A nanobody against the C-terminal domain of Mesorhizobium DnaA

A tryptophan stands on one helix of this binding site, offering a broad ring among isoleucines and charged side chains. The target is a Mesorhizobium protein containing the C-terminal domain of the chromosomal replication initiator DnaA, and the binder is a nanobody. Every structure and outcome here comes from prediction, and none from experiment.

Target sequence: MKRVAEKSRPKRVATTLHAMIKQRGIPEWVRQIVRETCIEYGVPMVRVLGACRRAEVCLARYAAIYRVKHIRRRASAKKIGEWFGRDHTSVFFALARHAEITGRPSLTRYALVSCANPKRRPKPRKIR

Starting nanobody: EVQLVESGGGLVQAGGSLRLSCVASGITISNTDLAWYRQPPGNERDWVATIFPRFTVYADSVKGRFTVSRDNAKNTLYLQMNSLEPEDTATYYCWDLIRDIWGQGTLVTVSS

Backbone model:
């Protein structure tokens, strides 16, 4: 007995904005954040909620995820991931990345750790 | 030394309206993210609305009844509350999301 690949599943294909929102149960306030963030960044909402990996779309997605977590601090990374079609590790990355890019406060210690101690920071060194 | 000071709370009958103010000092309100939260008696703080520089987001329970606005000349954030219900009874707080600074709160009591 063989499991079919993900692509061959004859399930709801969440290829449109409405289908993704309905399937994921995205709350109205989250949809407001995503919509307005997309306007701010000049990218389509369907791409932010979809799988697009273009840099400008990713930046908007990171911003939207950050804003959602900042408002609902008790919302888990897993739950936020369900709304955005991402796993919790991707959510932690988005939170850490947006905070780093914009200079905004860190929202969780786990987001900092999951970003693999960025090598961009100067190492402490002895004066010679 | 950022300060947020809420005012405008009081007693109002159900169905009534009230406008809360949050006066900011030490920051320019157009350059930060500000929010309204409320804490009903004996309960945890609950999110009401957040204003970002270019848009506002409302909790689903208040959308259509509450409106956030700002007056940049007075460096003041407003919360217009219409169609008030007893369940809206709470201490209302203004919050600077970026600096994690809260005001002292203003009490709103909605009587039946």
């Amino acid at each position: 007995m063989k499991r079919v690949a993900e692509k061959s599943r004859p399930k709801r294909v969440a290829t449109t904005l409405h289908a993704m929102i309905k399937q994921r149960g995205i709350p109205e306030w989250v949809r407001q954040i995503v919509r307005e963030t997309c306007i701010e960044y000049g990218v389509p909402m369907v791409r932010v909620l979809g799988a697009c990996r273009r840099a400008e779309v990713c930046l908007a997605r990171y911003a939207a995820i950050y804003r959602v977590k900042h408002i609902r601090r008790r919302a888990s990374a897993k739950k936020i991931g369900e709304w955005f079609g991402r796993d919790h590790t991707s959510v932690f990355f988005a939170l850490a990345r947006h905070a780093e890019i914009t200079g905004r406060p860190s929202l969780t210690r786990y987001a900092l750790v999951s970003c693999a101690n960025p090598k961009r920071r100067p190492k402490p060194r002895k004066i010679r | 030394e950022v300060q947020l000071v809420e005012s405008g709370g009081g007693l109002v009958q159900a169905g009534g309206s009230l406008r809360l103010s949050c006066v900011a000092s030490g920051i320019t309100i157009s350059n930060t993210d500000l929010a309204w939260y409320r804490q009903p008696p004996g309960n945890e703080r609950d999110w009401v609305a957040t204003i970002f520089p270019r848009f506002t987001v409302y909790a689903d329970s208040v959308k259509g009844r509450f409106t956030v606005s700002r007056d940049n000349a007075k460096n003041t954030l407003y919360l217009q509350m219409n169609s008030l219900e007893p369940e809206d009874t709470a201490t209302y707080y203004c919050w600077d999301l970026i600096r994690d600074i809260w005001g002292q709160g203003t009490l709103v009591t909605v009587s039946s």

Numbering is sequential along each chain, with no antibody scheme. At the start, the binder's CDR2 loop lies against target Trp29, Ile33, Arg67 and Ile71, its CDR3 meets target His70, and its CDR1 pairs with target Arg104. Each trial mutates the binder and is compared with the working design, the best so far.

Trial 1. R54M and V57I alter CDR2, and I98V alters CDR3. Arg54 forms a salt bridge with target Glu40, Val57 packs against target Trp29, Gln32 and Ile33, and Ile98 only grazes the target. For this binder, the set is predicted to hinder binding, so it is dropped. Met54 still touches Glu40 but cannot pair with its charge, and Ile57 keeps the same partners in a shifted pose. The lost charge or the added bulk could be responsible.

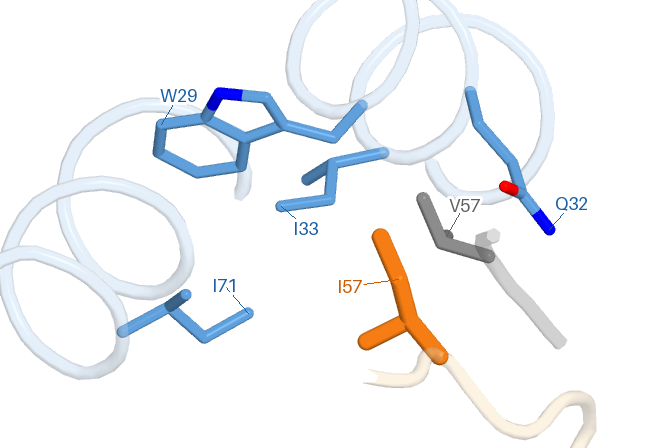
V57I beside target Trp29, Gln32, Ile33 and Ile71, with the old side chain gray, the new one orange and the target's residues blue. Throughout, dashed lines are the polar contacts of just the one model drawn; a bond that most other predictions lack is treated as absent in the text.

Trial 2. T50R replaces a small CDR2 residue resting on target Ile71, and Y58F removes the hydroxyl from a ring that brushes target Trp29 and Gln32. With these mutations, the binder is expected to grip far worse, and the starting design stays. No reliable pose emerges. A long, charged arginine probably fits poorly against isoleucine, though Y58F may contribute.

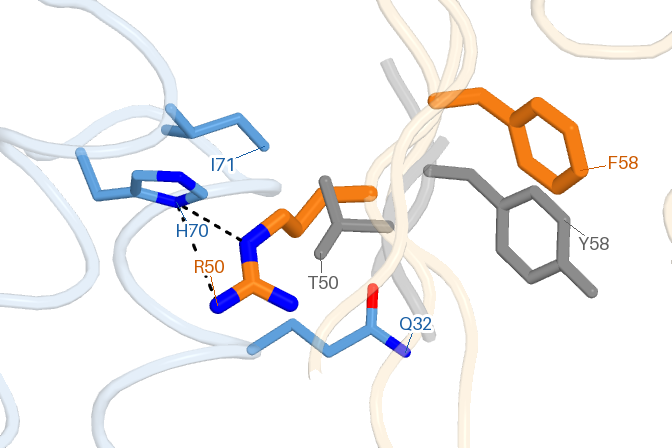
T50R and Y58F with target Gln32, His70 and Ile71.

Trial 3. L97F and D100Q both lie in CDR3. Leu97 packs against target His70 and hydrogen-bonds to it through the backbone, while Asp100 just reaches target Arg73. The variant is predicted to bind more tightly and becomes the working design. Phe97 spreads across target Tyr66, His70, Pro105 and Leu107, and Gln100 has no lasting contact. The ring's wider packing plausibly explains the gain, which comes even though binder Arg54 loses its salt bridge.

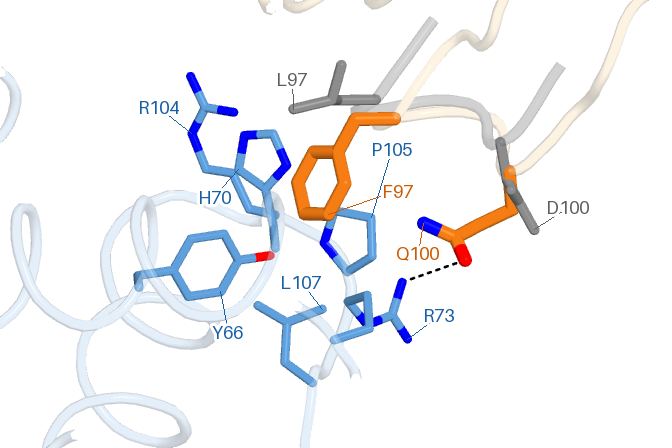
L97F and D100Q with target Tyr66, His70, Arg73, Arg104, Pro105 and Leu107.

Trial 4. I29V trims a CDR1 residue with no regular target contact, and F52Y adds a hydroxyl to the CDR2 ring lying on target Arg67, His70 and Ile71. Following these mutations, predicted binding is reduced, and neither is kept. Tyr52 retains only Arg67, and binder Tyr37 loses its hydrogen bond to the target Ile71 backbone. The ring seems to sit less well here, but either mutation could cause that.

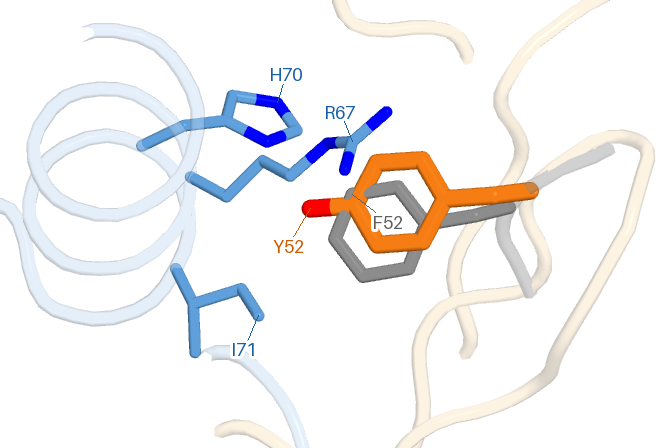
F52Y with target Arg67, His70 and Ile71.

Trial 5. R54K, F97L and I98D change residues that touch, respectively, target Glu40, the patch around target His70, and target Arg104. Should all three be made, recognition is expected to stay about the same, so the working design stands. Lys54 still touches Glu40, Leu97 draws back to His70 and regains its backbone hydrogen bond, and Asp98 forms a salt bridge with Arg104. The new charge pair may offset the lost ring packing.

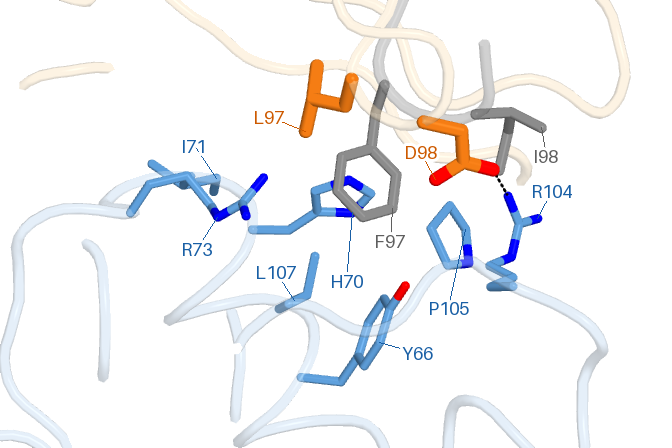
F97L and I98D with target Tyr66, His70, Ile71, Arg73, Arg104, Pro105 and Leu107.

Trial 6. D33E lengthens the CDR1 acid that bonds with target His70 and Arg104. F55I removes a CDR2 ring lying against target Ile33, Glu36 and Arg67. For this binder, the pair greatly hinders modelled binding and is discarded. Glu33 keeps both bonds, but Ile55 misses target Ile33, and binder Val57 slips off target Trp29. A branched side chain may cover this surface less well than a flat ring, although the longer acid could also matter.

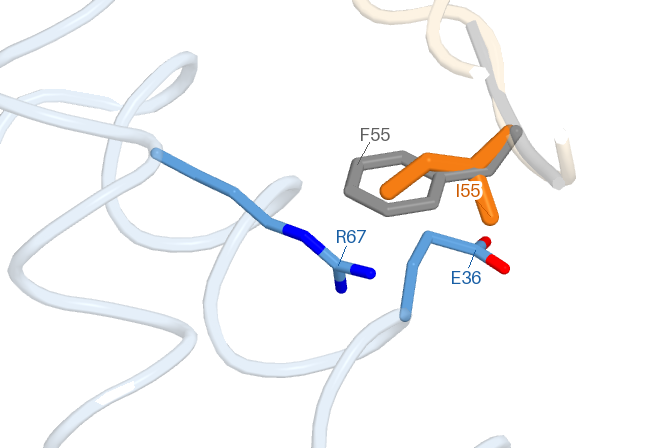
F55I with target Glu36 and Arg67, the old binder laid onto the new pose.

Trial 7. F52Y returns, now with T56G and I98V. Phe52 rests on target Arg67, His70 and Ile71, the Thr56 backbone hydrogen-bonds to target Gln32, and Ile98 touches target Arg104. With these changes, the predicted grip is far worse, and the working design is retained. The complex has no dependable pose to inspect. Glycine might make CDR2 too flexible, but its effect is not isolated.

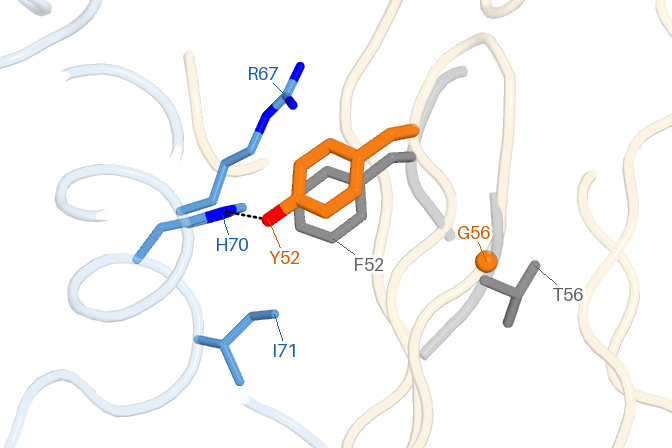
F52Y and T56G with target Arg67, His70 and Ile71.

Trial 8. F97L removes the ring spanning target Tyr66, His70, Pro105 and Leu107, while I98H replaces the neighbor touching target Arg104. This variant is likely looser by prediction and is set aside. Leu97 contacts only His70, and His98 leans on Pro105. Unlike trial 5, no new salt bridge accompanies the smaller side chain, which may leave its loss of packing uncompensated.

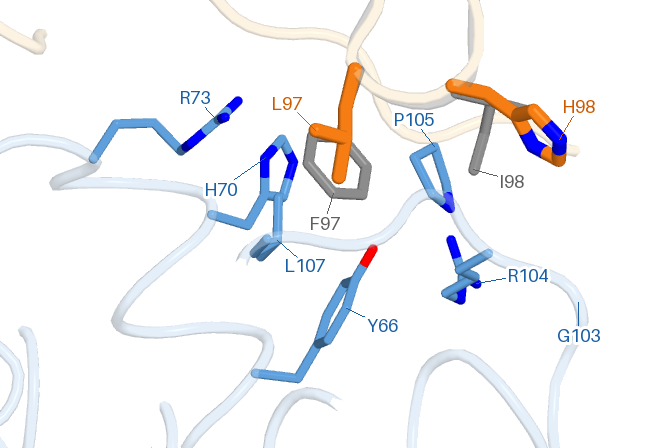
F97L and I98H with target Tyr66, His70, Arg73, Gly103, Arg104, Pro105 and Leu107.

Trial 9. V57D puts an acid in place of the valine against target Trp29, Gln32 and Ile33, and I98Y enlarges the residue beside target Arg104. Following these mutations, computed binding is sharply reduced, and both are dropped. The binder finds no convincing placement. Pressing a charge against tryptophan and isoleucine means shedding water with little in return, making Asp57 the likelier cause.

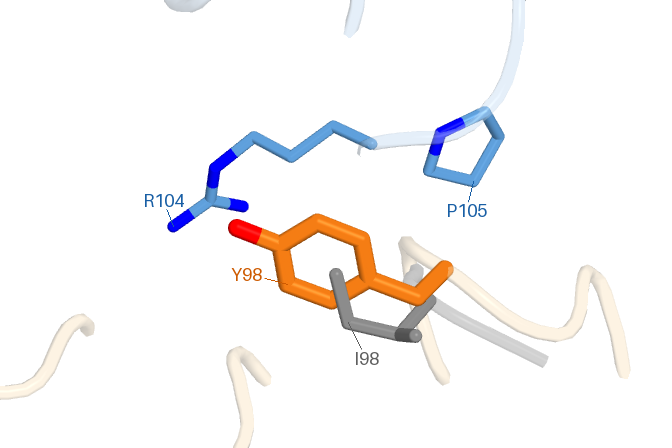
I98Y with target Arg104 and Pro105, the variant laid onto the earlier design's pose.

Trial 10. F55R, V57F and F97Q alter three hydrophobic contacts: Phe55 on target Ile33, Glu36 and Arg67, Val57 by target Trp29, and Phe97 around target His70. Should they be made together, recognition is predicted to deteriorate greatly, so none goes forward. No pose can be trusted. Two rings become polar and a compact side chain becomes bulky, and any of these could disrupt the fit.

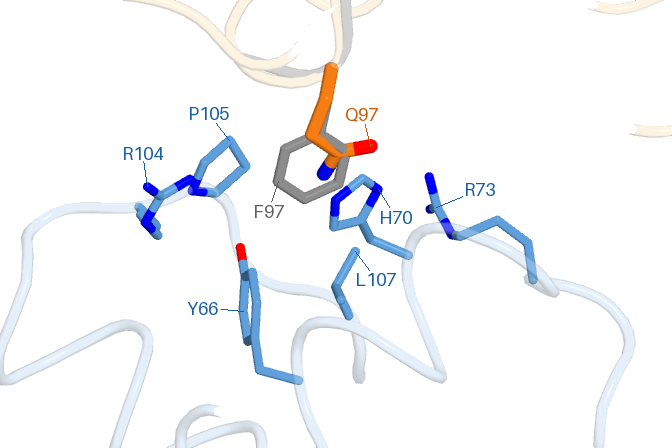
F97Q with target Tyr66, His70, Arg73, Arg104, Pro105 and Leu107, the variant laid onto the earlier design's pose.

Trial 11. F52W enlarges the ring on target Arg67, His70 and Ile71, while F55V shrinks the residue on target Ile33, Glu36 and Arg67. For this binder, the pair is expected to hinder binding and is not adopted. Trp52 keeps its partners and hydrogen-bonds to His70, but Val55 touches only Glu36 and Glu40. Binder Tyr37 and Thr56 lose hydrogen bonds, and binder Trp47 leaves target Trp29. The local gain apparently cannot repay these wider losses.

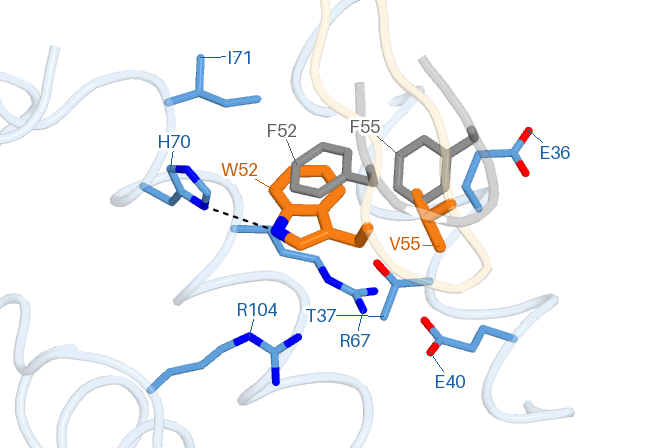
F52W and F55V with target Glu36, Thr37, Glu40, Arg67, His70, Ile71 and Arg104.

Trial 12. F52Y is combined with I98H and R99H. Phe52 lies on target Arg67, His70 and Ile71, Ile98 touches target Arg104, and Arg99 has no consistent partner. With these mutations, the binder is predicted to grip better, and all three enter the working design. Tyr52 packs on Arg67 and His70 and hydrogen-bonds to the latter, His98 stays against Arg104, and binder Phe97 trades target Tyr66 for Ile71. The hydrogen bond may help, but F52Y and I98H both appeared in weaker variants, so any benefit seems to depend on their companions.

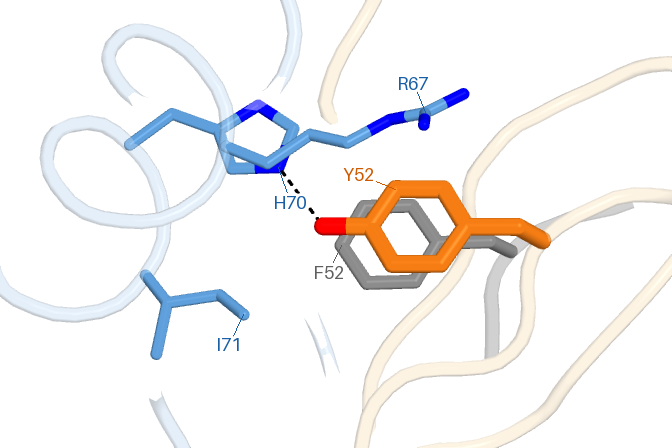
F52Y with target Arg67, His70 and Ile71.

Trial 13. D33E extends the acid paired with target Arg104, and Y52W replaces the tyrosine that touches target Arg67 and bonds to His70. The variant is modelled as far looser, leaving the working design unchanged. The salt bridge survives, but the pose shifts, and Trp52 leaves His70 to lie on target Ile33, Arg67 and Ile71. Binder Phe97 also loses Ile71. As in trial 11, the larger ring may unsettle its neighbors, though it is again not the only change.

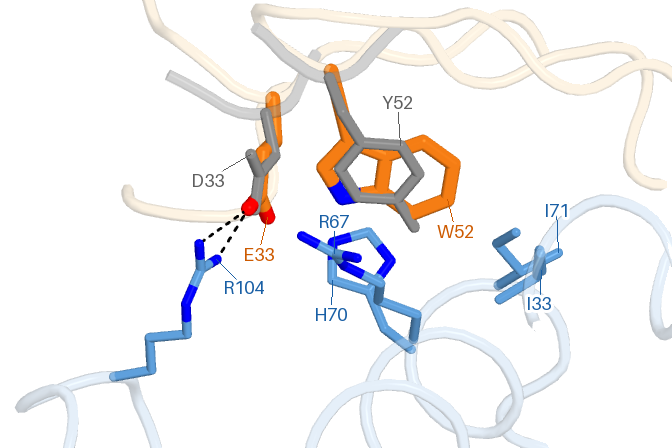
Y52W and D33E with target Ile33, Arg67, His70, Ile71 and Arg104.

Trial 14. F55Y adds a hydroxyl to the ring against target Glu36 and Arg67, and V57A shortens the residue against target Trp29, Gln32 and Ile33. Following these mutations, predicted binding is greatly reduced, and the pair is rejected. There is no credible pose. Alanine probably leaves a hydrophobic gap, and the hydroxyl may be hard to accommodate.

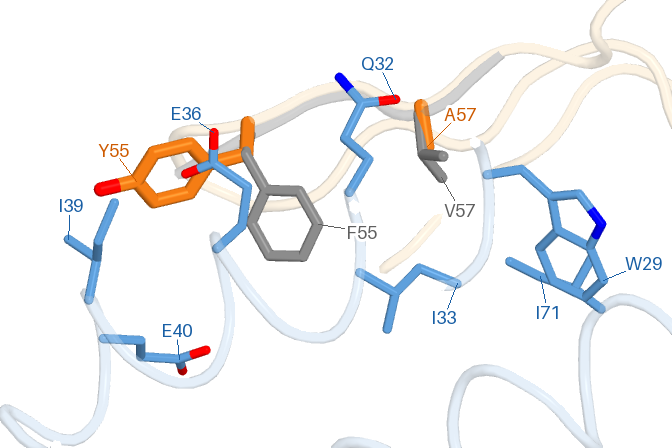
F55Y and V57A with target Trp29, Gln32, Ile33, Glu36, Ile39, Glu40 and Ile71, the variant laid onto the earlier design's pose.

Trial 15. T56E and Y58S flank binder Val57. The Thr56 backbone hydrogen-bonds to target Gln32, and Tyr58 skims target Trp29 and Gln32. Should both be made, recognition is expected to improve, and they join the working design. Glu56 only brushes Gln32 and Ser58 only brushes Trp29, while binder Lys63 gains packing against target Glu28. These contacts do not readily explain the improvement.

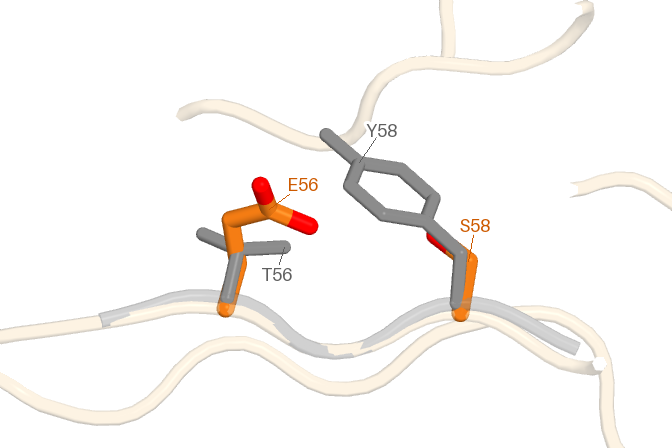
Y58S and T56E, with no target residue close enough to be drawn.

Trial 16. D33E again lengthens the partner of target Arg104, and H98Y enlarges a residue lightly touching target Gly103, Arg104 and Pro105. For this binder, the pair is predicted to hinder binding and is left behind. Glu33 keeps the salt bridge and Tyr98 stays peripheral. Binder Tyr52 and Phe55 now reach target Ile33, but Tyr52 loses both its packing and its hydrogen bond with target His70. The longer acid may be nudging CDR2 out of place.

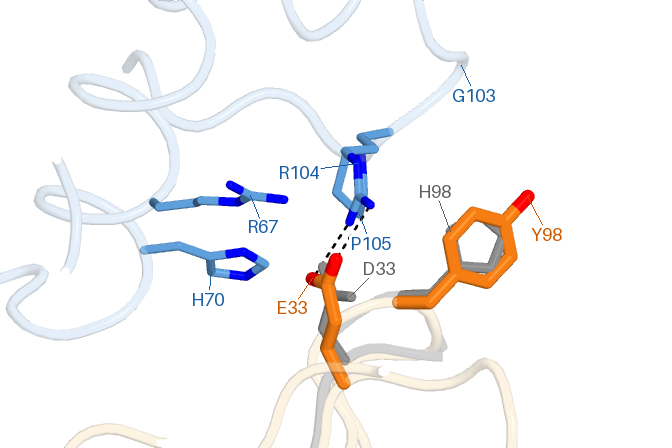
H98Y and D33E with target Arg67, His70, Gly103, Arg104 and Pro105.

Trial 17. D33E is paired with F97P. Asp33 bridges to target Arg104, and Phe97 rests on target His70 and Ile71. With these changes, the computed grip is far worse, so the working design stays. No well-defined pose results. Proline removes the ring and constrains the CDR3 backbone, which could compound any cost of Glu33.

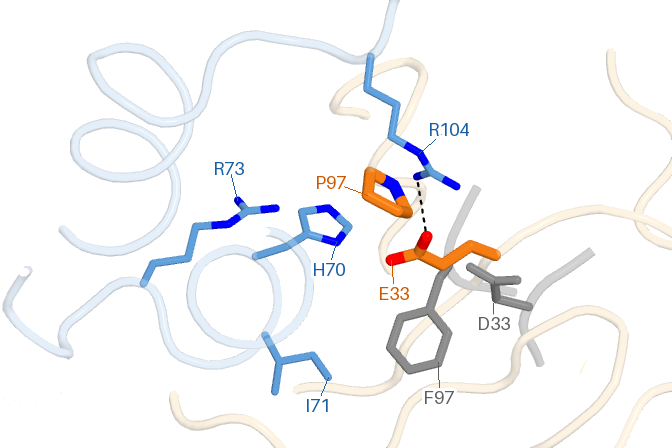
D33E and F97P with target His70, Ile71, Arg73 and Arg104.

Trial 18. F55M swaps the ring against target Glu36 and Arg67 for a flexible chain, and F97Y adds a hydroxyl to the ring on target His70 and Ile71. The variant is predicted to be far looser and is not kept. Its placement is too uncertain to read contacts from. Both changes look conservative, which suggests that at least one position needs a close match in shape or polarity.

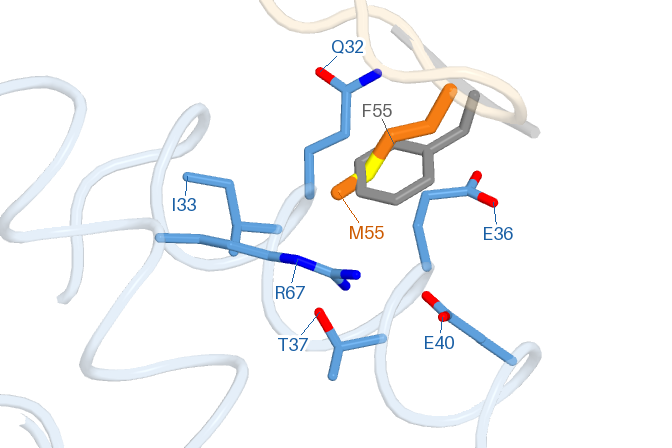
F55M with target Gln32, Ile33, Glu36, Thr37, Glu40 and Arg67.

The best design overall comes from trial 15 and carries F52Y, T56E, Y58S, L97F, I98H, R99H and D100Q. Its interface is modelled with confidence, and its predicted binding is far better than that of the start.

Final nanobody: EVQLVESGGGLVQAGGSLRLSCVASGITISNTDLAWYRQPPGNERDWVATIYPRFEVSADSVKGRFTVSRDNAKNTLYLQMNSLEPEDTATYYCWDFHHQIWGQGTLVTVSS

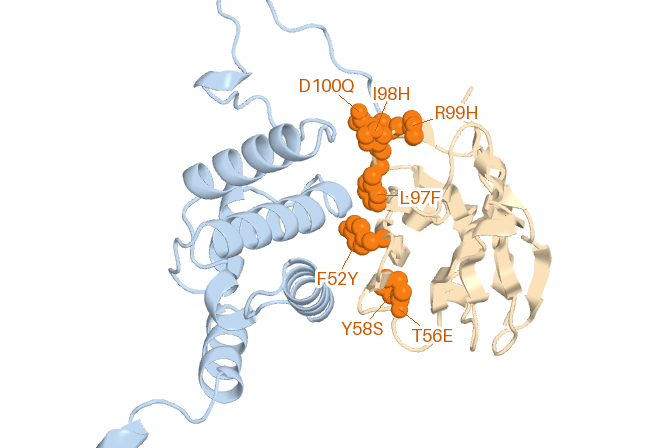
The whole final complex, with the target pale blue, the binder pale orange and the side chains that differ from the start as orange spheres.

For this target, the predictions favor close hydrophobic packing on its helices. They favor a compact valine at binder position 57 against target Trp29, Gln32 and Ile33, phenylalanine at 55 against target Glu36 and Arg67, and phenylalanine at 97 against target His70 and Ile71. Position 52 suits a single aromatic ring, with tyrosine favored in a setting where it hydrogen-bonds to target His70. Binder Trp47, Thr50 and Tyr37 complete the contact around target Ile71.

Around this core, the modelled interface pairs opposite charges: binder Asp33 with target Arg104, binder Glu44 and Asp46 with target Arg74 and Arg72, and binder Lys63 with target Glu28. Of these binder positions, only 33 is varied in the trials. Positions 56, 58, 99 and 100 accept new polar side chains.

The predictions discourage glutamate at 33, arginine at 50, tryptophan at 52, any tested replacement of Phe55 or Val57, and glutamine, proline or tyrosine at 97. Because every trial combines mutations, these preferences are inferences, firmest where several variants agree.